Edits to a minibinder against a bacterial acyl-CoA thioesterase

The starting design was a 94-residue minibinder, modelled with its short strand paired to the N-terminal strand of a bacterial acyl-CoA thioesterase and its first helix lying across the adjoining sheet. Every structure and binding outcome described here was computed, not measured.

Target sequence: MIQNTLTFRVRYAETDKMGIAHHSSYVLWFEMARIELMRSIGLSYAQFEKDGYLMPVLEINIQYKKAVTFDQLLNITASINQKPKAKLRYEYQISDDDEIVCEGLSLHGYMNLQNKAIKPPKAFLNKINEYFKEAI

Starting binder sequence: SKAEEYHNIFLAGKNALMKLGVEIEPPAVTNLDFKDEKKSEEFAKKQLEEFIEYLLKKYDKKKLIKALEKAKEKAKPKRKKYIEKFLELLKKAN

Folding the sequences together gives this model.
């Protein structure tokens, strides 16, 4: 398992006029969290793209458990809980202290700069696989 | 696991201080599951120690302890346990 937790406050721009977070804001929080997860293990999205690869989002699932409001202090954890195969799967959890307010997942593929689907780059998978207890 | 415990202690201390308005440019809390469980524990412990060193460089130790004691009193049992462990480590640090 690989995971990374960020702490942030809900901003005005992320809320409606009642101060409740828009459902679309969670997509951006998920993005922020997975980008920083990969940075934390030396596989930054920016470097991956410089190497000629893209990781398109294929699917996002969001379960809204509790509304969150402007200036609320939240933790978001992005994780890779299983060895990646053809697709990279992230899981997400957002909490206020020990209270879970949101859960989700995203699935990602791989493309080259010509927008053609490719197999996961070997070096990328090998780096991720270093963090899983059993390779065989 | 020990690695997960260290990461939870880190997160509990960080969140408690930030909720009280302590200005922290927070490092992310990373929990890595290395093939070697001892490496995972050492990594998580080092992250927590580096965070405590950062806090003591920037803030007064006695003020940090007082703030965390206050946050501990309001915390639920699981969170209270992790804040207590954070306080133990903070008090031992120079």
């Amino acid at each position: 398992m690989i995971q990374n937790t960020l702490t942030f406050r809900v901003r005005y721009a992320e809320t409606d006029k009642m101060g409740i977070a828009h459902h679309s804001s969670y997509v951006l929080w998920f993005e922020m969290a997975r980008i920083e997860l990969m940075r934390s293990i030396g596989l930054s999205y920016a470097q991956f793209e410089k190497d000629g690869y893209l990781m398109p989002v294929l699917e996002i699932n969001i379960q809204y458990k509790k509304a969150v409001t402007f200036d609320q202090l939240l933790n978001i954890t992005a994780s890779i809980n299983q060895k990646p195969k053809a697709k990279l799967r992230y899981e997400y959890q957002i909490s206020d202290d020990d209270e879970i307010v949101c859960e989700g997942l995203s699935l990602h593929g791989y493309m080259n700069l010509q927008n053609k689907a490719i197999k996961p780059p070997k070096a990328f998978l090998n780096k991720i696989n270093e963090y899983f207890k059993e390779a065989i | 696991s020990k690695a997960e415990e260290y990461h939870n202690i880190f997160l509990a201390g960080k969140n408690a201080l930030m909720k009280l308005g302590v200005e922290i440019e927070p490092p992310a809390v990373t929990n890595l599951d290395f093939k070697d469980e001892k490496k995972s524990e050492e990594f998580a412990k080092k992250q927590l120690e580096e965070f405590i060193e950062y806090l003591l460089k920037k803030y007064d130790k006695k003020k940090l302890i007082k703030a965390l004691e206050k946050a501990k009193e309001k915390a639920k049992p699981k969170r209270k346990k992790y804040i207590e462990k954070f306080l133990e480590l903070l008090k031992k640090a120079n």

Binder V29, N31 and D33 formed backbone hydrogen bonds with target T5, Q3 and M1, respectively. The binder's first helix covered target T5, T7 and L73, while binder K19 and R79 reached an acidic patch at target D96, D97 and D98. Binder L32 and F34 rested against target Y131. Below, residues belong to the binder unless marked as the target's.

1. L11I, K35R and R79K changed a helix leucine touching target T5, a loop lysine against target K133, and the arginine salt-bridged to target D97 and D98. Predicted binding was weaker than for the starting design. The variant could not be placed reliably, so preserving charge and hydrophobic character was apparently not enough, though no single edit could be blamed.

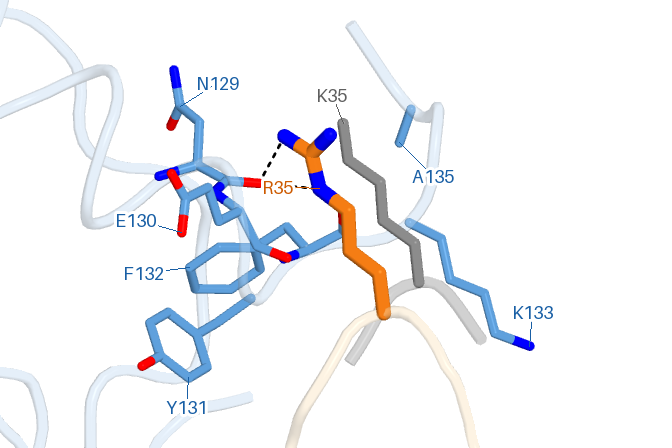
K35R near target Y131 and K133, with the old side chain in gray, the new one in orange and target residues in blue. Dashes in these pictures mark polar contacts in a single prediction; some don't hold up in repeat predictions, and the text doesn't count them.

2. K14R, N15Q and R79H replaced helix residues that hydrogen-bonded to target T7, N75 and the D97 backbone, respectively. The variant ranked far worse and had no dependable binding geometry. Longer side chains at 14 and 15 may have fitted poorly against the sheet, but their effect could not be separated from that of R79H.

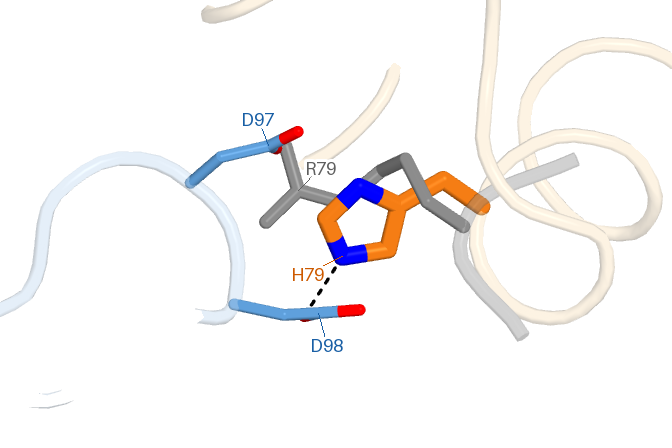
R79H beside target D97 and D98.

3. L11F and A28Y put aromatic rings in place of the leucine on target T5 and a loop alanine that grazed target N4, T5 and L6. Predicted affinity was essentially unchanged. F11 still lay against target T5 and Y28 found no lasting partner, suggesting that the extra bulk was tolerated but added little.

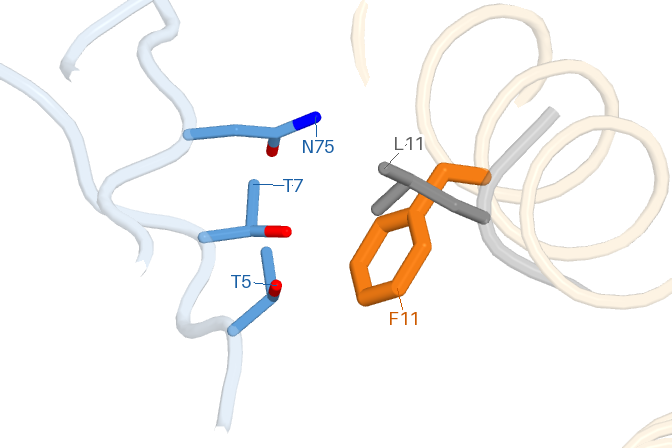
L11F with target T5, T7 and N75.

4. N31L and A44D changed the strand asparagine paired with target Q3 and a second-helix alanine away from the interface. Predicted binding was stronger, and this became the running best. L31 kept the backbone bond and lay against target M1 as well as Q3, while N15 gained a hydrogen bond to target T7. D44 made no steady contact, so nonpolar packing between leucine and methionine was the likelier cause, although neither edit was tried alone.

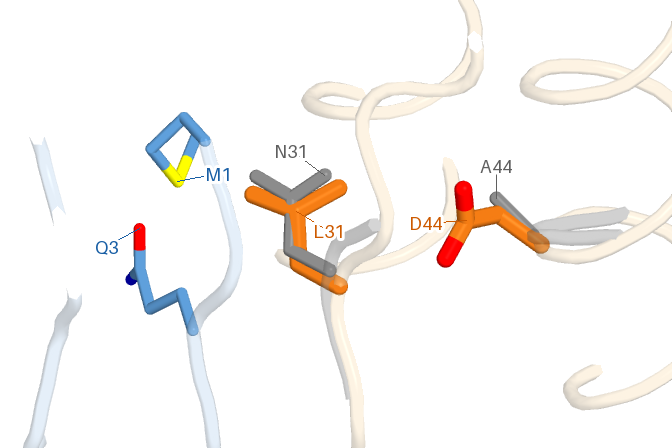
N31L and A44D, shown with target M1 and Q3.

5. K19I, P27S and R79I altered the lysine that lay on target L73 and salt-bridged to target D96 and D97, a loop proline skimming target T5, and the arginine at target D97 and D98. Predicted affinity decreased sharply from the running best. No trustworthy pose emerged, plausibly because the acidic patch had lost its positively charged partners.

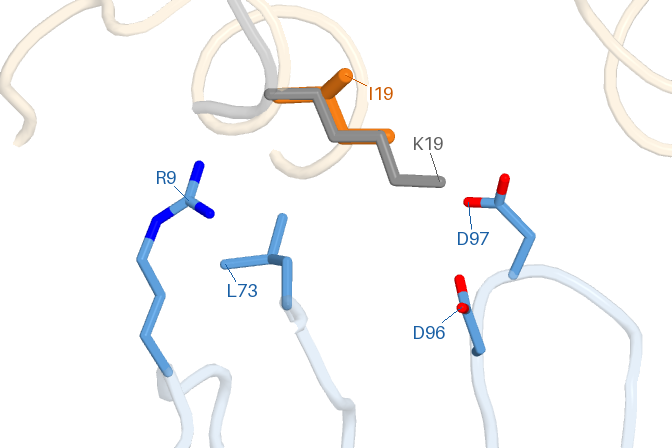
K19I, laid onto the earlier design's pose, with target R9, L73, D96 and D97.

6. L11M, D33L and R79I replaced the leucine at target T5, the loop aspartate backbone-paired with target M1, and the arginine at the acidic patch. This combination ranked worse. M11 and L33 preserved their predecessors' contacts, whereas I79 touched target D97 and D98 without salt bridges or a hydrogen bond. N15 also lost its bond to target T7, and T30 its contact with target S40. A hydrophobic side chain against carboxylates may have contributed to the decline.

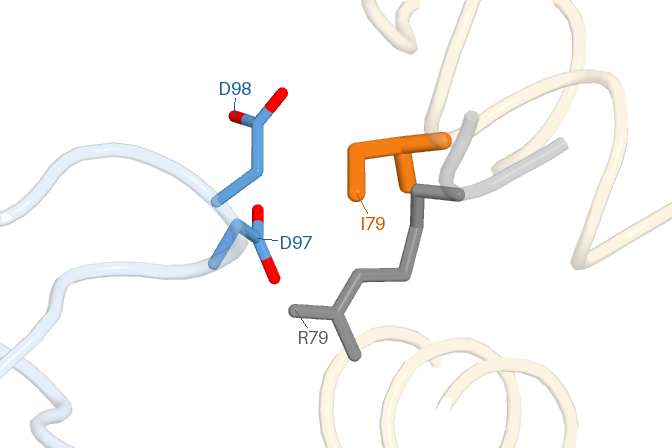
R79I beside target D97 and D98.

7. L20N and Y59H changed two loop residues, neither in regular contact with the target. The ranking stayed about level. The new residues also stayed off the target, but P26, L32 and R79 gained packing against target T7, I2 and D98, respectively, while N15 lost its hydrogen bonds to target T7 and N75. These shifts may have offset each other, and the edits were not kept.

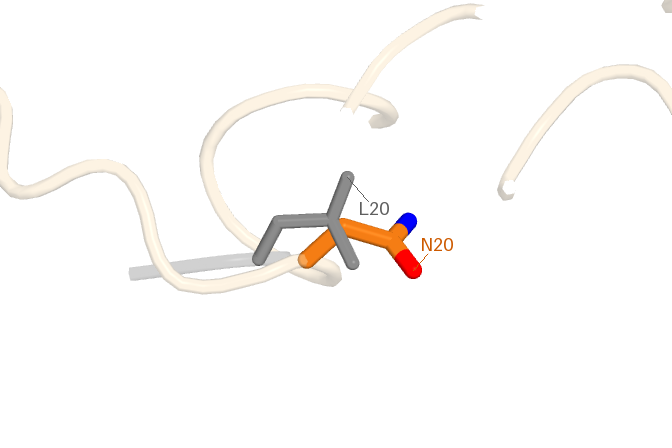
L20N, with no target residue near enough to draw.

8. L11V, V29I and K78M edited the leucine over target T5, the strand valine backbone-paired with that same threonine, and a fourth-helix lysine brushing target D98. Together they were expected to hurt binding greatly. The complex was too uncertain to show contacts. Valine's low helix propensity at 11 or crowding at 29 could have been responsible.

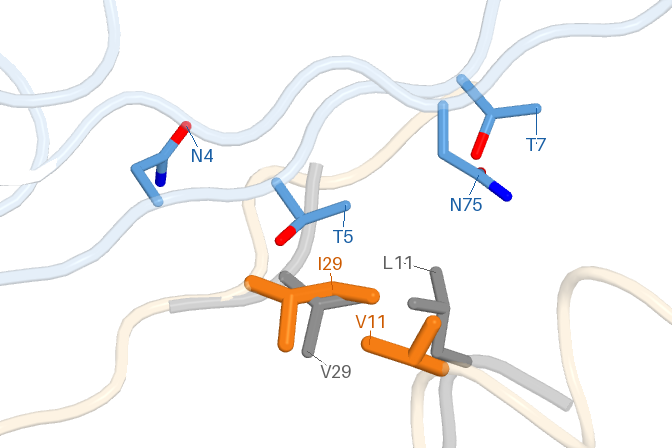
V29I and L11V with target N4, T5, T7 and N75.

9. L32I, K35P and R79T replaced the strand leucine on target Y131, the loop lysine now salt-bridged to target E134, and the arginine at target D97 and D98. Predicted binding held about steady, and the trial 4 design remained the running best. I32 still met target Y131, P35 touched target K133, and T79 hydrogen-bonded to target D98. The salt bridges from 35 and 79 thus seemed dispensable in this combination, perhaps because threonine still offered the acidic patch a polar partner.

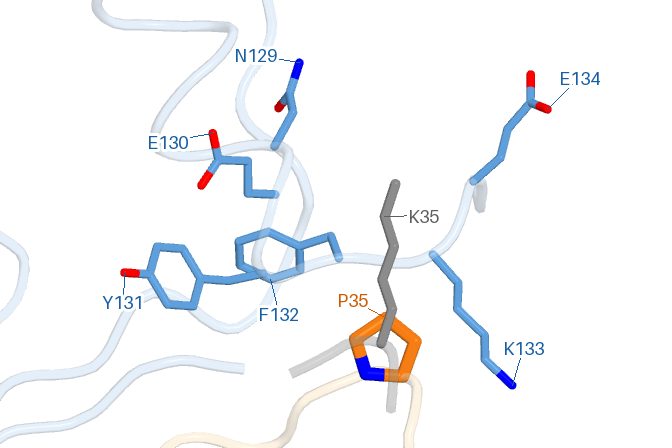
K35P near target Y131, K133 and E134.

10. V29R and F34R put arginines in place of the valine paired with target T5 and the loop phenylalanine against target Y131. The result was much weaker predicted binding, with no well-defined placement. Long, charged side chains probably suited neither the close strand pairing nor the aromatic contact, though either edit might have accounted for the loss.

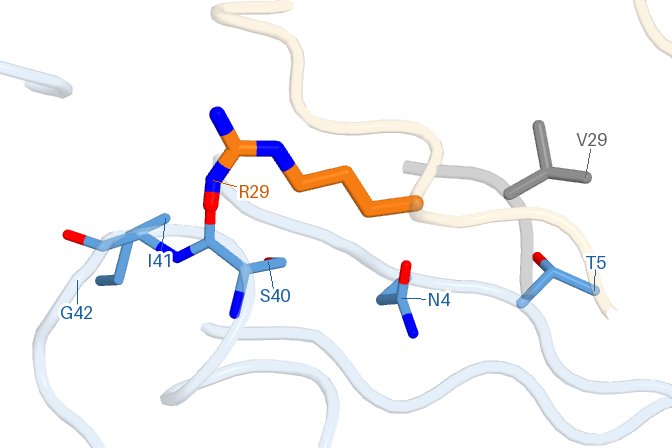
V29R with target N4, T5, S40 and I41.

11. N15E, D33V and E37R changed the asparagine bonded to target T7 and N75, the aspartate at target M1, and a second-helix glutamate that only just reached target K133. The design ranked far below the running best, and its pose was unreliable. One possible cause was repulsion between E15 and nearby target D97, although the uncharged glutamine in trial 2 had also accompanied a large loss, so side-chain length may have mattered more.

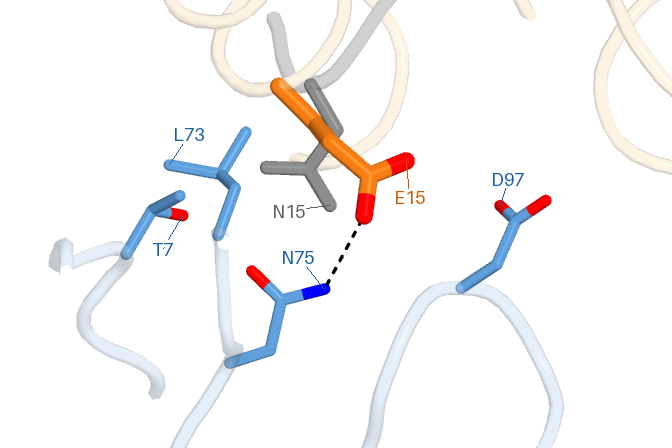
N15E with target T7, L73, N75 and D97.

12. A3G, L20N and Y54E altered residues in the first helix, a loop and the second helix, none with a stable target contact. Predicted affinity increased greatly, making this the running best. The new residues remained outside the interface. Elsewhere, K19, P26 and L32 gained packing against target D97, T7 and I2, respectively, while hydrogen bonds from N15 to target T7 and from R79 to the target D97 backbone disappeared. These contacts did not explain so large a gain, since trial 7, which also included L20N, had shown similar shifts without benefit. An indirect effect through the binder's fold was possible.

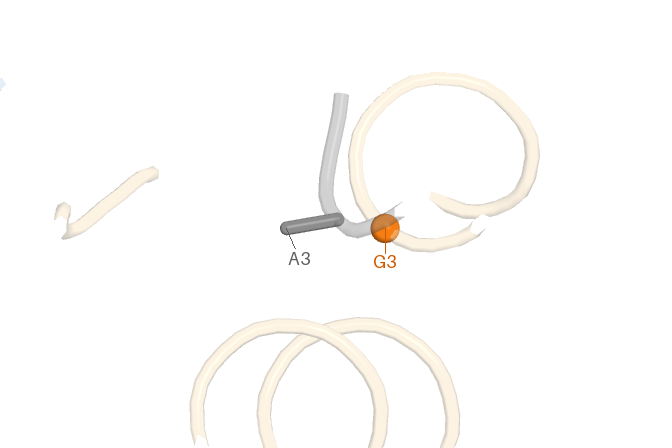
A3G, with no target residue near enough to draw.

13. M18I and D33A replaced the helix methionine that spanned target T7 and L73 and made a backbone hydrogen bond to target R9, along with the aspartate paired with target M1. Predicted binding became far weaker, and no credible interface was modelled. Branched isoleucine may have lacked methionine's flexible reach, though D33A could also have contributed.

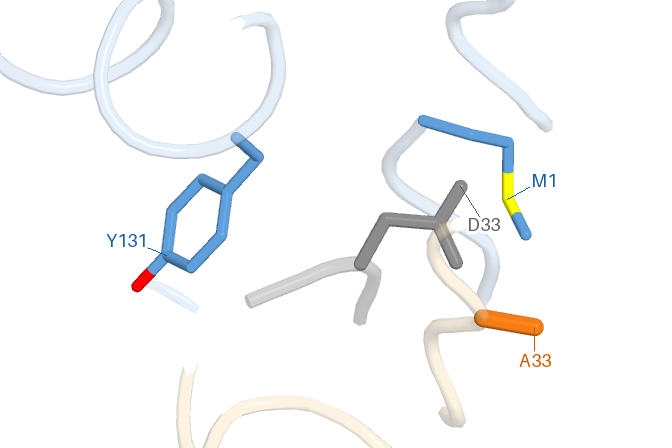
D33A, laid onto the earlier design's pose, with target M1 and Y131.

14. K19T and L31V shortened the lysine at target L73, D96 and D97 and the leucine against target M1 and Q3. The pair ranked much worse, leaving the binder's position uncertain. Threonine could not replace the lysine's salt bridges, and valine may have fallen short of target M1.

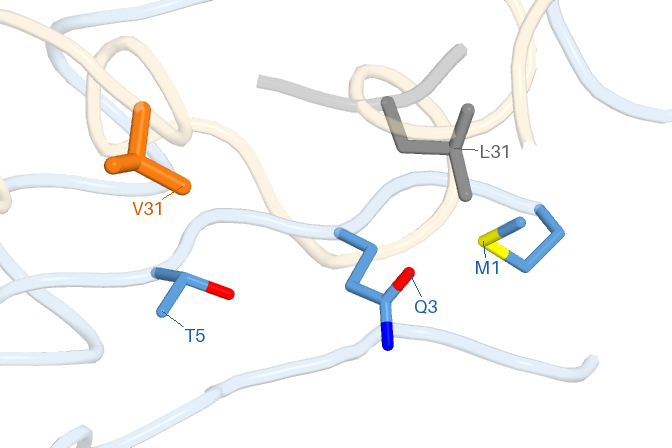
L31V, laid onto the earlier design's pose, with target M1, Q3 and T5.

15. H7F and K19M changed a first-helix histidine lightly touching target Q3 and T5 and the lysine bridging to target D96 and D97. A large decrease in predicted affinity followed, with no reliable pose. Methionine offers much of lysine's nonpolar length without its charge, which pointed to the charge as important, although H7F clouded the comparison.

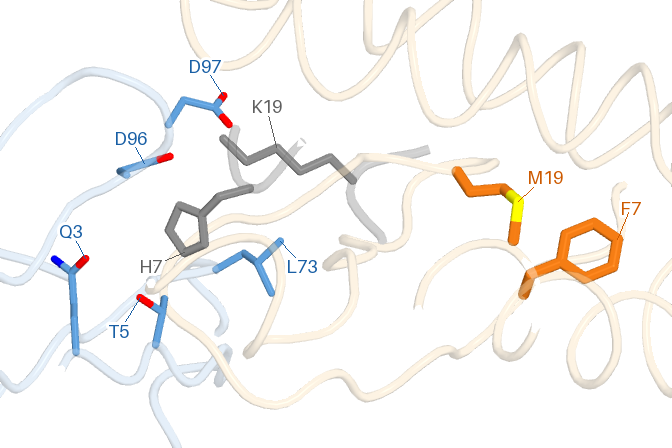
K19M and H7F, laid onto the earlier design's pose, with target Q3, T5, L73, D96 and D97.

16. K19G, V29H and D33I replaced the lysine at target L73 and the acidic patch, and the residues backbone-paired with target T5 and M1. These edits were expected to hurt binding severely. New contacts could not be assigned, but removing the lysine side chain while altering both ends of the paired segment probably disturbed separate anchors at once.

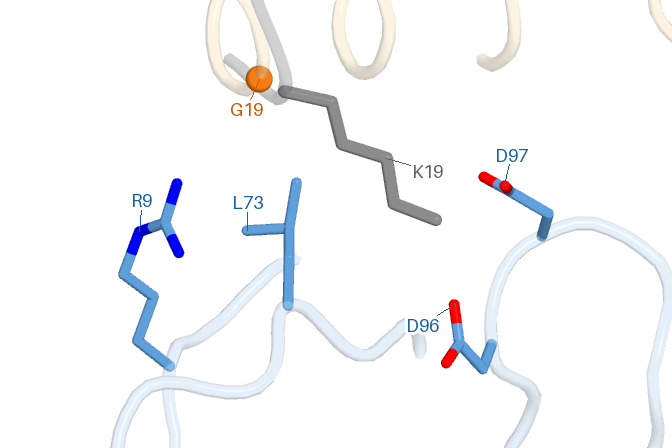
K19G with target R9, L73, D96 and D97.

The best design overall came from trial 12. It carried N31L and A44D from trial 4 together with A3G, L20N and Y54E, ranked far better than the start, and had a confidently predicted interface.

Final binder sequence: SKGEEYHNIFLAGKNALMKNGVEIEPPAVTLLDFKDEKKSEEFDKKQLEEFIEELLKKYDKKKLIKALEKAKEKAKPKRKKYIEKFLELLKKAN

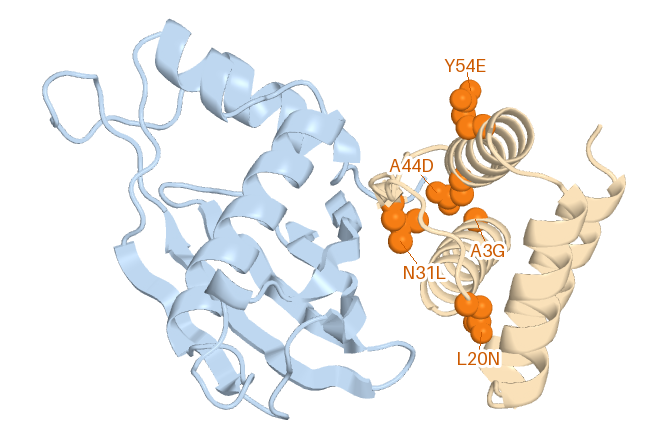
The whole final complex, with the target in pale blue, the binder in pale orange and side chains that differ from the start as orange spheres.

The predictions favored a binder that paired its backbone with target M1, Q3 and T5 through D33, L31 and V29, with T30 hydrogen-bonding to target N4. Nonpolar side chains surrounded that pairing: L31 on target M1, L32 on target I2, I41 and Y131, F34 on target Y131, and P26 on target T7. In the first helix, they favored leucine or phenylalanine at 11, K14 bonding to target T7, flexible M18 over target T7 and L73, and positively charged K19 at target D96 and D97. Position 79 appeared to suit a polar partner for the acidic patch, either arginine or threonine.

The predictions disfavored every variant that removed the charge at 19, enlarged V29, lengthened N15, replaced D33, or put a beta-branched residue at 11 or 18. Those edits always came with others, so each is a caution rather than an isolated effect. The largest predicted gain came from keeping the interface residues and editing positions outside the contact surface.